Scientist: Which surface of the target does this binder cover?

Colleague: The target is an RCK C-terminal domain-containing protein from bacteria. The covered surface is mostly strands. Greasy residues dominate it: L30, L31, L33, L38, I40, V66, V76, I92 and V94, with small alanines at 68, 69 and 71. Among them sit charged residues, D37, E42, D75 and E90, and a short helical stretch carries R34, H35 and A36. What we call binding here is a computed prediction, and so is every structure; nothing has been measured.

Scientist: Here are the two sequences, the target first and then the 74-residue minibinder we start from.

Target: MLDTDVTISQTNYILGLIEQAIPDRAFIHLLNLRHADLAIIEATISEESPVAHQTVGEVDLPVSCVIAAIARRADVIVPGPDTEILPFDEIIAVTHRTEEDELRRLLVPD

Starting binder: MSSREEIRALAKIVVELVERLLEESGFPTDEDLAEVFEEALSELPPFGFDSDTVRRVVEAMFAAAKKALAKKSG

Computed backbone of the complex, before any changes:
């Protein structure tokens, strides 16, 4: 009774180890566009984030930064300037690599 | 597979296609975007997303890349 449950638990344990190897779960460098010196990043918005409950247009993003998508629960939102950012949103953005640290400081509090 | 994992997989495919276009053409155009979208749809395995969602995400990532590159002058 429950041999299946043991197998599922082992898989979840291994996935947890992989996630722990990612340095900084709130702000993740996903990919590079090497020829254009751009980075694609993922940032998870906390309740304490200064951008929580602001619209995309209100946030003072770095000049090269563009928010491409917001993953909210099971949905994907393609944001406009009036789209409100909420706690626990996962923001997918593209930015020049030289502005990545500024973007991190803006989205993820110390 | 969660929607986060699916978005990451789409992003990888778009990046690979965009980098190929940049090597061949330099700065991508709206016609290049249409080609990337059609190629991405033809190469993607079945995802949990429908084709409209895939199109919207690919278009958004490509538009973001174009906008970020264009801002260097202004």
């Amino acid at each position: 009774m429950l041999d299946t449950d043991v197998t599922i638990s082992q898989t979840n344990y291994i996935l947890g180890l992989i996630e722990q190897a990612i340095p900084d779960r709130a702000f993740i460098h996903l990919l590079n566009l090497r020829h254009a010196d751009l980075a694609i990043i993922e940032a998870t918005i906390s309740e304490e984030s200064p951008v929580a409950h602001q619209t995309v247009g209100e946030v003072d993003l770095p000049v090269s930064c563009v928010i491409a998508a917001i993953a909210r629960r099971a949905d994907v939102i393609v944001p406009g300037p009036d789209t409100e950012i909420l706690p626990f949103d996962e923001i997918i953005a593209v930015t020049h690599r030289t502005e990545e640290d500024e973007l991190r400081r803006l989205l993820v509090p110390d | 597979m969660s929607s986060r994992e699916e978005i990451r997989a789409l992003a990888k495919i778009v990046v690979e296609l965009v980098e190929r276009l940049l090597e061949e053409s330099g700065f991508p155009t709206d016609e290049d975007l249409a080609e990337v979208f059609e190629e991405a749809l033809s190469e993607l395995p079945p995802f949990g997303f429908d084709s409209d969602t895939v199109r919207r995400v690919v278009e958004a990532m490509f538009a973001a890349a174009k906008k970020a590159l264009a801002k260097k002058s202004g």

Scientist: The first mutant combines E19M in helix 1 with K71M in helix 3. The starting design has no confidently predicted pose, so I can't say what either old residue touches. With both changes, is predicted binding to the target tightened or loosened?

Colleague: Loosened, by the look of it, so the starting design remains the best design so far. The mutant has no reliable pose either. Both changes swap a charge for a greasy side chain, but the prediction can't say which one matters.

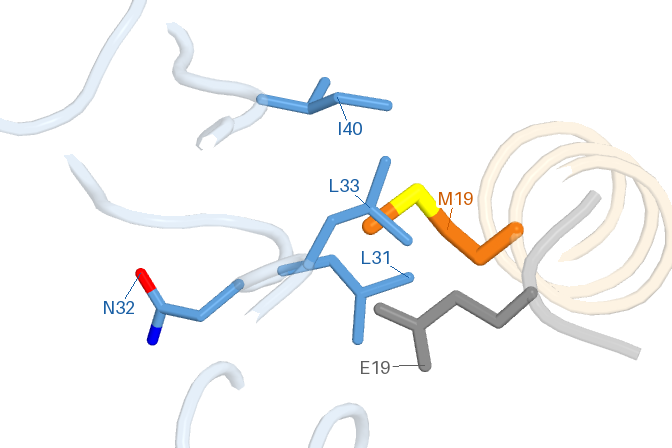
Close-up of E19M, old binder laid onto the new pose, with the old side chain gray, the new one orange, and target residues L31, N32, L33 and I40 blue. These views use one predicted model apiece and draw its polar contacts as dashes; the text goes by what most predictions agree on, which may be fewer bonds.

Scientist: Next is E19Q alone, which keeps the size and polarity of E19 but drops its charge. The old contacts are still unknown. Does this mutant lose predicted affinity for the target?

Colleague: Yes, affinity is predicted to be lost, and the best design so far stands. Q19 has no dependable contacts to inspect. Since size hardly changes, the missing negative charge is a reasonable suspect, though only an inference.

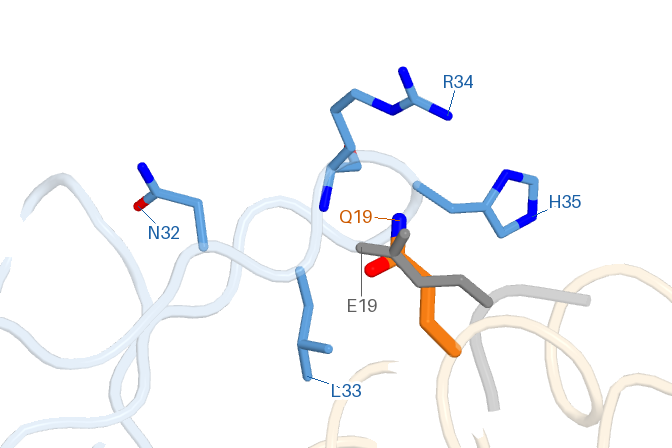
Close-up of E19Q, with target residues N32, L33, R34 and H35.

Scientist: Now A64L and K71P, both in helix 3, again with no trustworthy contacts for the old residues. Do they turn this into a better or a worse binder?

Colleague: A worse binder, the model predicts, and it is set aside. No contacts can be assigned to L64 or P71. Proline generally disrupts helices, which may contribute, but the two changes can't be separated.

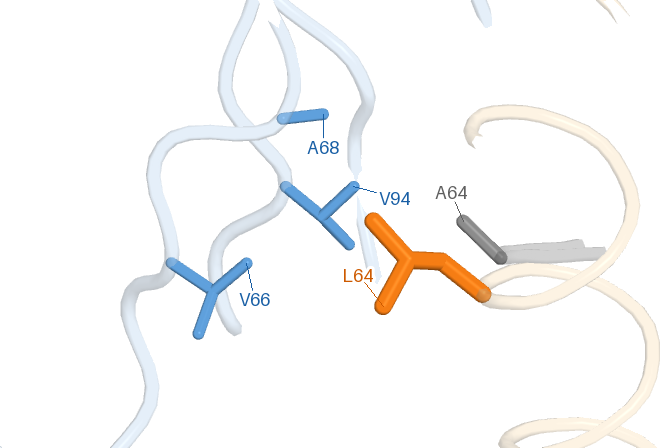
Close-up of A64L, old binder laid onto the new pose, with target residues V66, A68 and V94.

Scientist: What about A64N with A68Q? Both replace small alanines in helix 3 with larger polar residues, and the alanines' contacts are unresolved. Is predicted binding tightened or loosened?

Colleague: Loosened, it seems, so the best design so far is still the starting one. The new side chains have no confident placement. Polar groups may suit a greasy surface poorly, but that is a guess from chemistry, not from contacts.

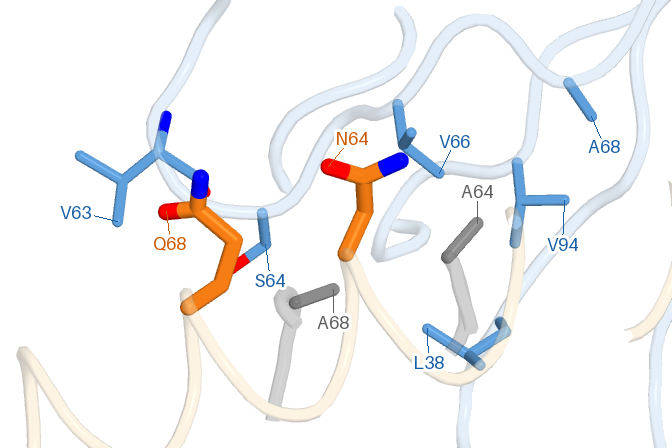
Close-up of A64N and A68Q, with target residues L38, V63, S64, V66, A68 and V94.

Scientist: Then R4Y and R8V, near the start of helix 1. Two positive charges go, and we don't know what either arginine touches. Does the mutant lose predicted affinity?

Colleague: Yes, a loss is predicted, and neither change is kept. With no reliable pose before or after, the contacts can't explain it.

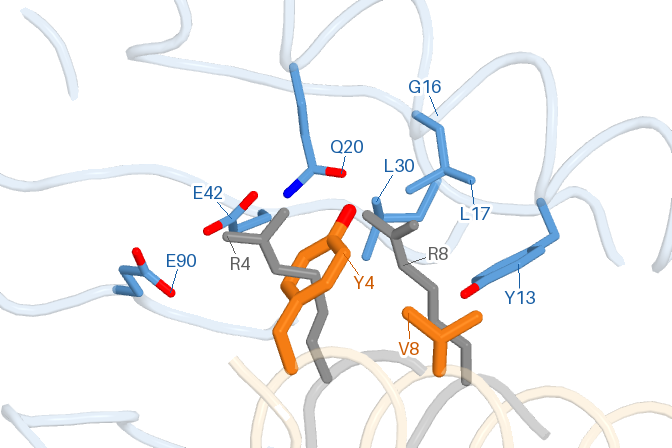
Close-up of R4Y and R8V, with target residues Y13, G16, L17, Q20, L30, E42 and E90.

Scientist: Position 4 again, now R4I, together with M61L in helix 3. The old contacts remain unknown. Better or worse binder?

Colleague: A better binder, by prediction, and it becomes the best design so far. Now there are contacts to read: I4 packs against the target's E42, A71, E90 and I92, and L61 against A68. Greasy side chains probably suit the greasy part of this surface, though the pair shares the credit.

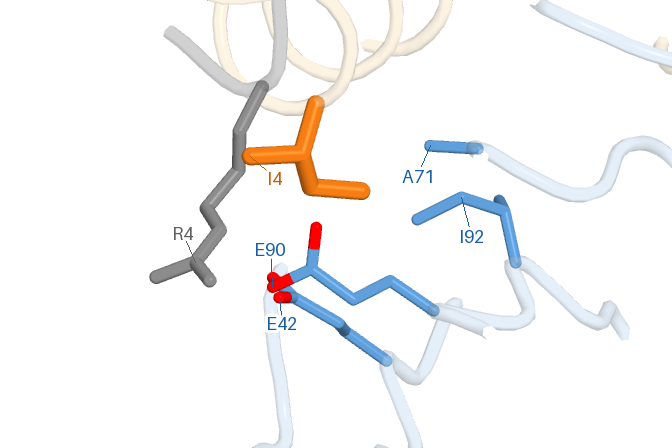
Close-up of R4I, with target residues E42, A71, E90 and I92.

Scientist: With a pose in hand, E19 can be described. It packs against L33 and R34, and its side chain hydrogen-bonds to H35 and to the backbone of R34. If E19D shortens it but keeps the charge, is predicted binding tightened or loosened?

Colleague: Seemingly neither, so the best design so far is unchanged. D19 keeps those contacts and adds hydrogen bonds to H35's backbone, one from its side chain and one from its own backbone. Elsewhere, K72 loses its salt bridge with D37. The retained negative charge probably explains why so little changes.

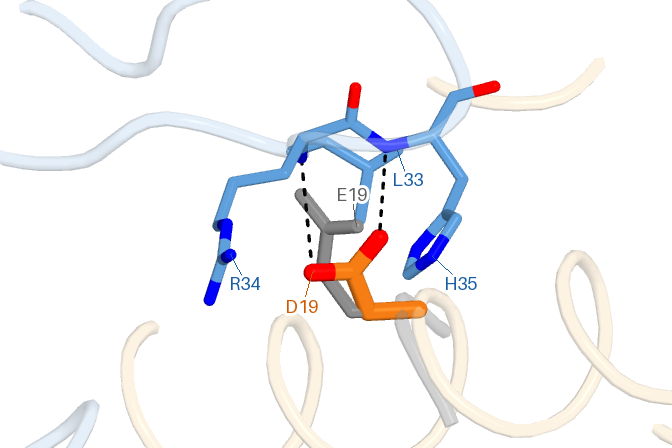
Close-up of E19D, old binder laid onto the new pose, with target residues L33, R34 and H35.

Scientist: I7, in helix 1, packs against A69, A71, V76 and I92. I7L rearranges the side chain without changing its size. Does the mutant lose predicted affinity?

Colleague: No, it is predicted to gain affinity, and I7L is carried forward. L7 touches the same four residues, while V15 picks up L33. The contact list is too similar to explain the gain fully; leucine's shape may simply fit better.

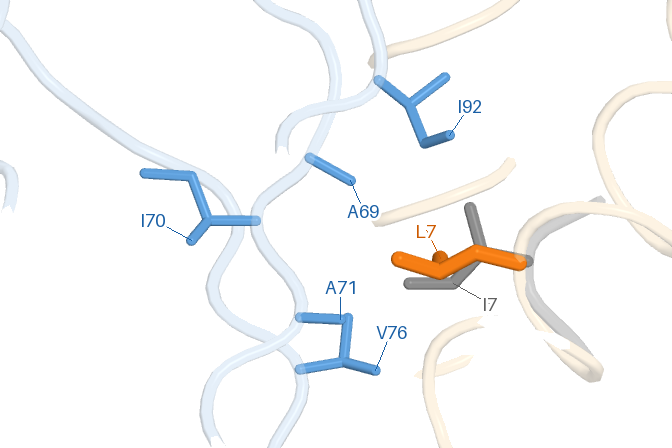
Close-up of I7L, with target residues A69, I70, A71, V76 and I92.

Scientist: Next come L69M and K72Q, in helix 3. L69 packs against A36 and L38, and K72 against A36 and H96. Better or worse?

Colleague: Neither; it is predicted to stay comparable, and the best design so far holds. M69 keeps A36 but loses L38. Q72 hydrogen-bonds to H96 and to the backbone of A36. Nearby, K67 trades packing on V66 for a hydrogen bond to V63's backbone, and K71 leaves S64. Gains and losses may roughly cancel.

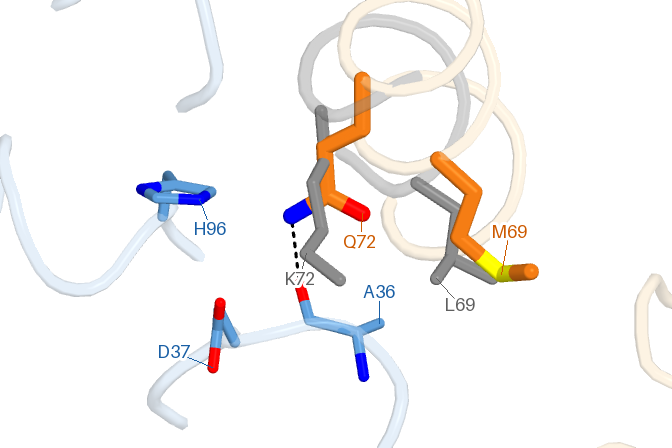
Close-up of L69M and K72Q, old binder laid onto the new pose, with target residues A36, D37 and H96.

Scientist: A11 sits mid-helix 1 and makes only slight contact with L31 and I40. A11I adds greasy bulk. Is predicted binding tightened or loosened?

Colleague: Tightened, as modelled, so A11I joins the best design so far. I11 now packs against I92, probably because the larger side chain can reach more of the greasy surface. There are costs: I4 loses I92, L7 loses A71, and S3 swaps a hydrogen bond to A74's backbone for packing on A74.

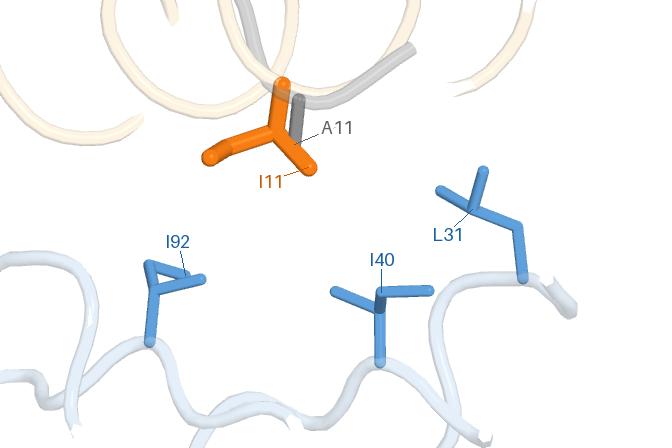
Close-up of A11I, with target residues L31, I40 and I92.

Scientist: T53, in helix 3, packs against V76. T53K puts a long, positively charged side chain there. Does this mutant lose predicted affinity?

Colleague: Yes, some is predicted to be lost, and T53 stays. K53 still packs against V76 and adds a hydrogen bond to its backbone. However, E19 loses its hydrogen bond to H35's backbone, and K72 its salt bridge with D37. Those losses may outweigh the local gain.

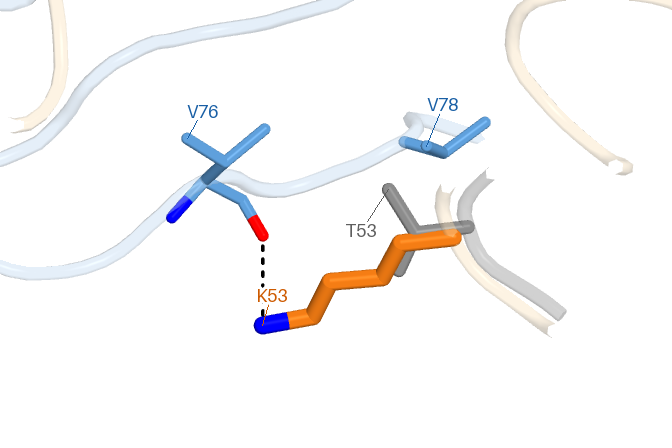
Close-up of T53K, with target residues V76 and V78.

Scientist: Now A68L with K72Q. In the best design so far, A68 packs against L38, and K72 forms a salt bridge with D37. Better or worse binder?

Colleague: A worse binder, the prediction says, and it isn't kept. Yet L68 keeps L38 and adds S64, V66, V94 and T95, while Q72 touches H96 and hydrogen-bonds to it and to A36's backbone. E19 loses its contacts with H35, except for the hydrogen bond between their side chains. More contacts don't explain a worse result; the bulk of leucine may cost something they don't show.

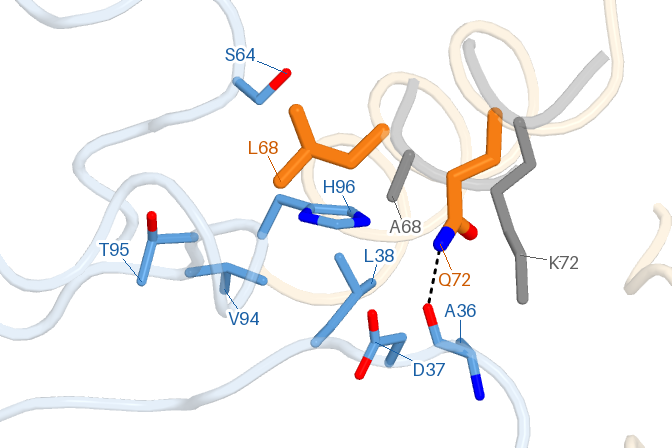
Close-up of A68L and K72Q, old binder laid onto the new pose, with target residues A36, D37, L38, S64, V94, T95 and H96.

Scientist: K72Q returns, this time with P28L. P28 lies in a loop without lasting contact with the target, and K72 still pairs with D37. Is predicted binding tightened or loosened?

Colleague: Tightened, by the look of it, and both changes enter the best design so far. L28 makes no lasting target contact either. Q72 hydrogen-bonds to the backbone of H35, I4 regains I92, and E19 no longer packs on H35. These shifts don't clearly account for the gain, nor show which change drives it.

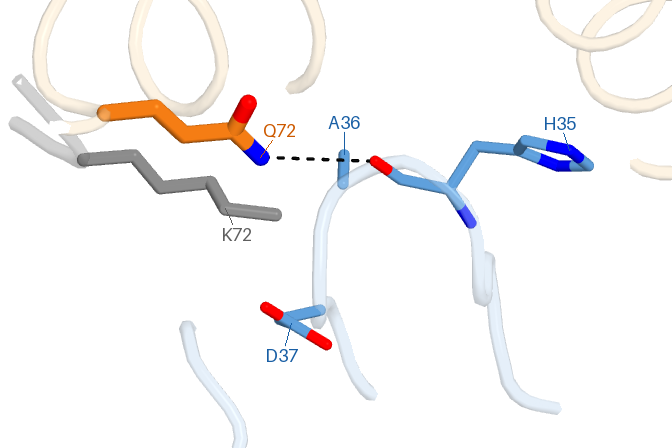
Close-up of K72Q, with target residues H35, A36 and D37.

Scientist: Then I4L and T53F. I4 packs against E42, A71, E90 and I92, and T53 against V76. Does the mutant lose predicted affinity?

Colleague: Yes, a great deal of it, according to the model, so I4 and T53 remain. L4 loses I92, while F53 keeps V76 and gains I77 and V78. V15 also drops L33. The loss of greasy contact at I92 may hurt, but it hardly explains so large a fall, and the changes came together.

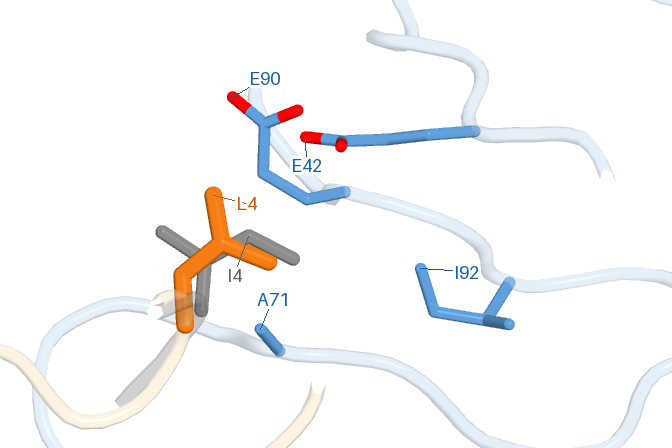
Close-up of I4L, with target residues E42, A71, E90 and I92.

Scientist: I4H comes next, with R56Q. I4 has the same four partners, and R56, in helix 3, packs against V78. Better or worse?

Colleague: Much worse, in the prediction, and neither change is adopted. H4 keeps only A71 and E90, while Q56 still packs on V78. Histidine is more polar than isoleucine, which may suit I92 less well, though R56Q can't be cleared of blame.

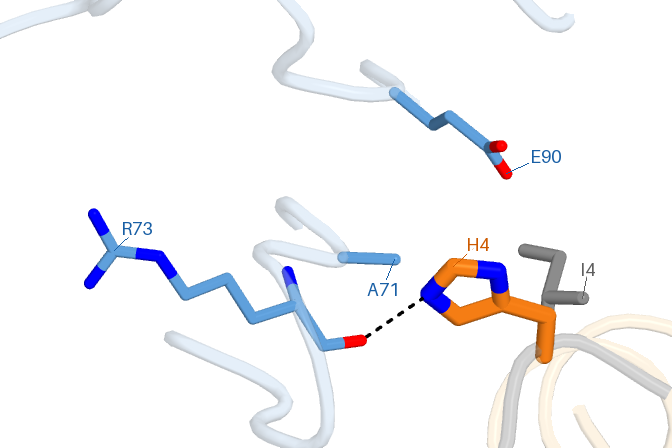
Close-up of I4H, old binder laid onto the new pose, with target residues A71, R73 and E90.

Scientist: Consider L7F and L61K. L7 packs against A69 and I92, and L61 just grazes V94. Would predicted binding be tightened or loosened?

Colleague: Loosened severely, it appears, and the best design so far is untouched. The confident pose disappears, so neither F7 nor K61 has contacts to report. A bulky ring and a new charge both look risky on a greasy surface, but their effects can't be split.

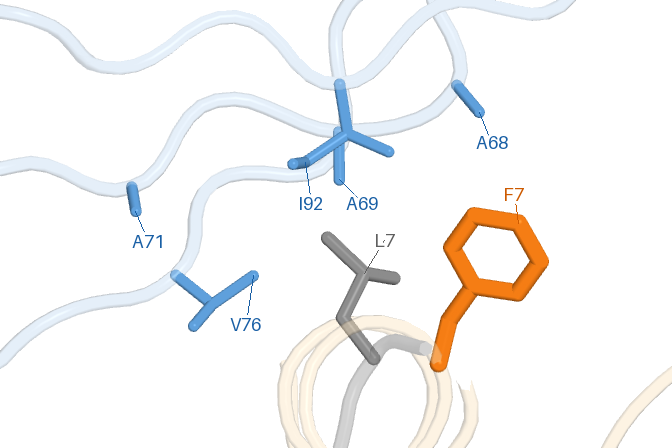
Close-up of L7F, with target residues A68, A69, A71, V76 and I92.

Scientist: Next is S3I, with T53K back again. S3 packs against A74 and hydrogen-bonds to R73's backbone; T53 packs against V76. Does the mutant lose predicted affinity?

Colleague: No, it is predicted to gain affinity, making this the best design so far. I3 keeps A74. K53 forms a salt bridge with D75, hydrogen-bonds to V76's backbone, and packs on V76 and V78. L7 gains A71 and V76 but loses I92, and I11 gains I40. The opposite charges of K53 and D75 probably help. T53K alone fared worse in an earlier design, so its value may depend on its surroundings.

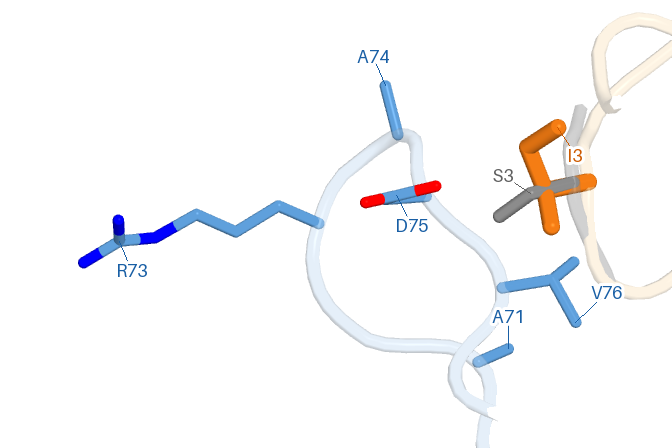
Close-up of S3I, with target residues A71, R73, A74, D75 and V76.

Scientist: Last, L22Q and E23K, towards the end of helix 1. L22 packs against H35, and E23 comes only marginally near it. Better or worse binder?

Colleague: Far worse, by prediction, so both are dropped. Q22 still packs on H35 and adds a hydrogen bond to its backbone, but K23 finds no lasting contact. E19 also loses its packing on R34 and its hydrogen bond to H35's side chain. That weakened E19 contact may matter, though the pair can't be untangled.

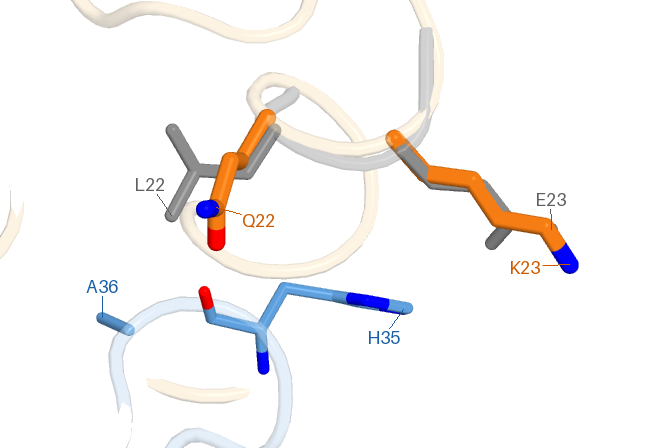
Close-up of L22Q and E23K, old binder laid onto the new pose, with target residues H35 and A36.

Scientist: So which design ends up best overall?

Colleague: The one with S3I and T53K, which also carries R4I, I7L, A11I, P28L, M61L and K72Q. It is predicted to be far better than the start, with a confident interface.

Final binder: MSIIEELRALIKIVVELVERLLEESGFLTDEDLAEVFEEALSELPPFGFDSDKVRRVVEALFAAAKKALAKQSG

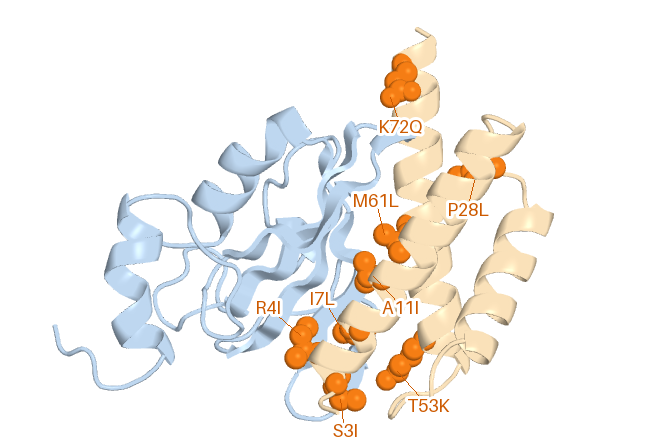
The whole final complex, with the target pale blue, the binder pale orange, and side chains that differ from the start shown as orange spheres.

Scientist: What does this target want from a binder, then?

Colleague: The predictions favor a greasy face on helix 1. I4, L7, I11 and V15 cover the surface around A69, A71, I40 and I92, with V15 also reaching L31 and L33. Position 4 looks particular: isoleucine is favored, while the mutants with tyrosine, leucine or histidine all fare worse, each alongside another change. At 7, leucine beats isoleucine, and phenylalanine appears in a failing pair.

Scientist: And the polar positions?

Colleague: A negative charge is favored at 19, beside R34 and H35. Aspartate matches glutamate there, while glutamine alone does worse. R8 pairs with E42 in the final model, so a positive charge makes sense, though R8V was tried only in a pair. K53 can pair with D75, but its benefit appears only together with S3I. Q72 hydrogen-bonds to D37 and to H35's backbone, yet K72Q has mixed company and mixed outcomes.

Scientist: What should a designer avoid?

Colleague: In helix 3, the predictions lean towards keeping alanine at 64 and 68, since every larger replacement tried there comes out worse, always in a pair. They also give no support for L61K, L22Q or E23K, with the same caution. And a longer contact list isn't enough: A68L comes with more contacts, and its mutant is still predicted to bind less well.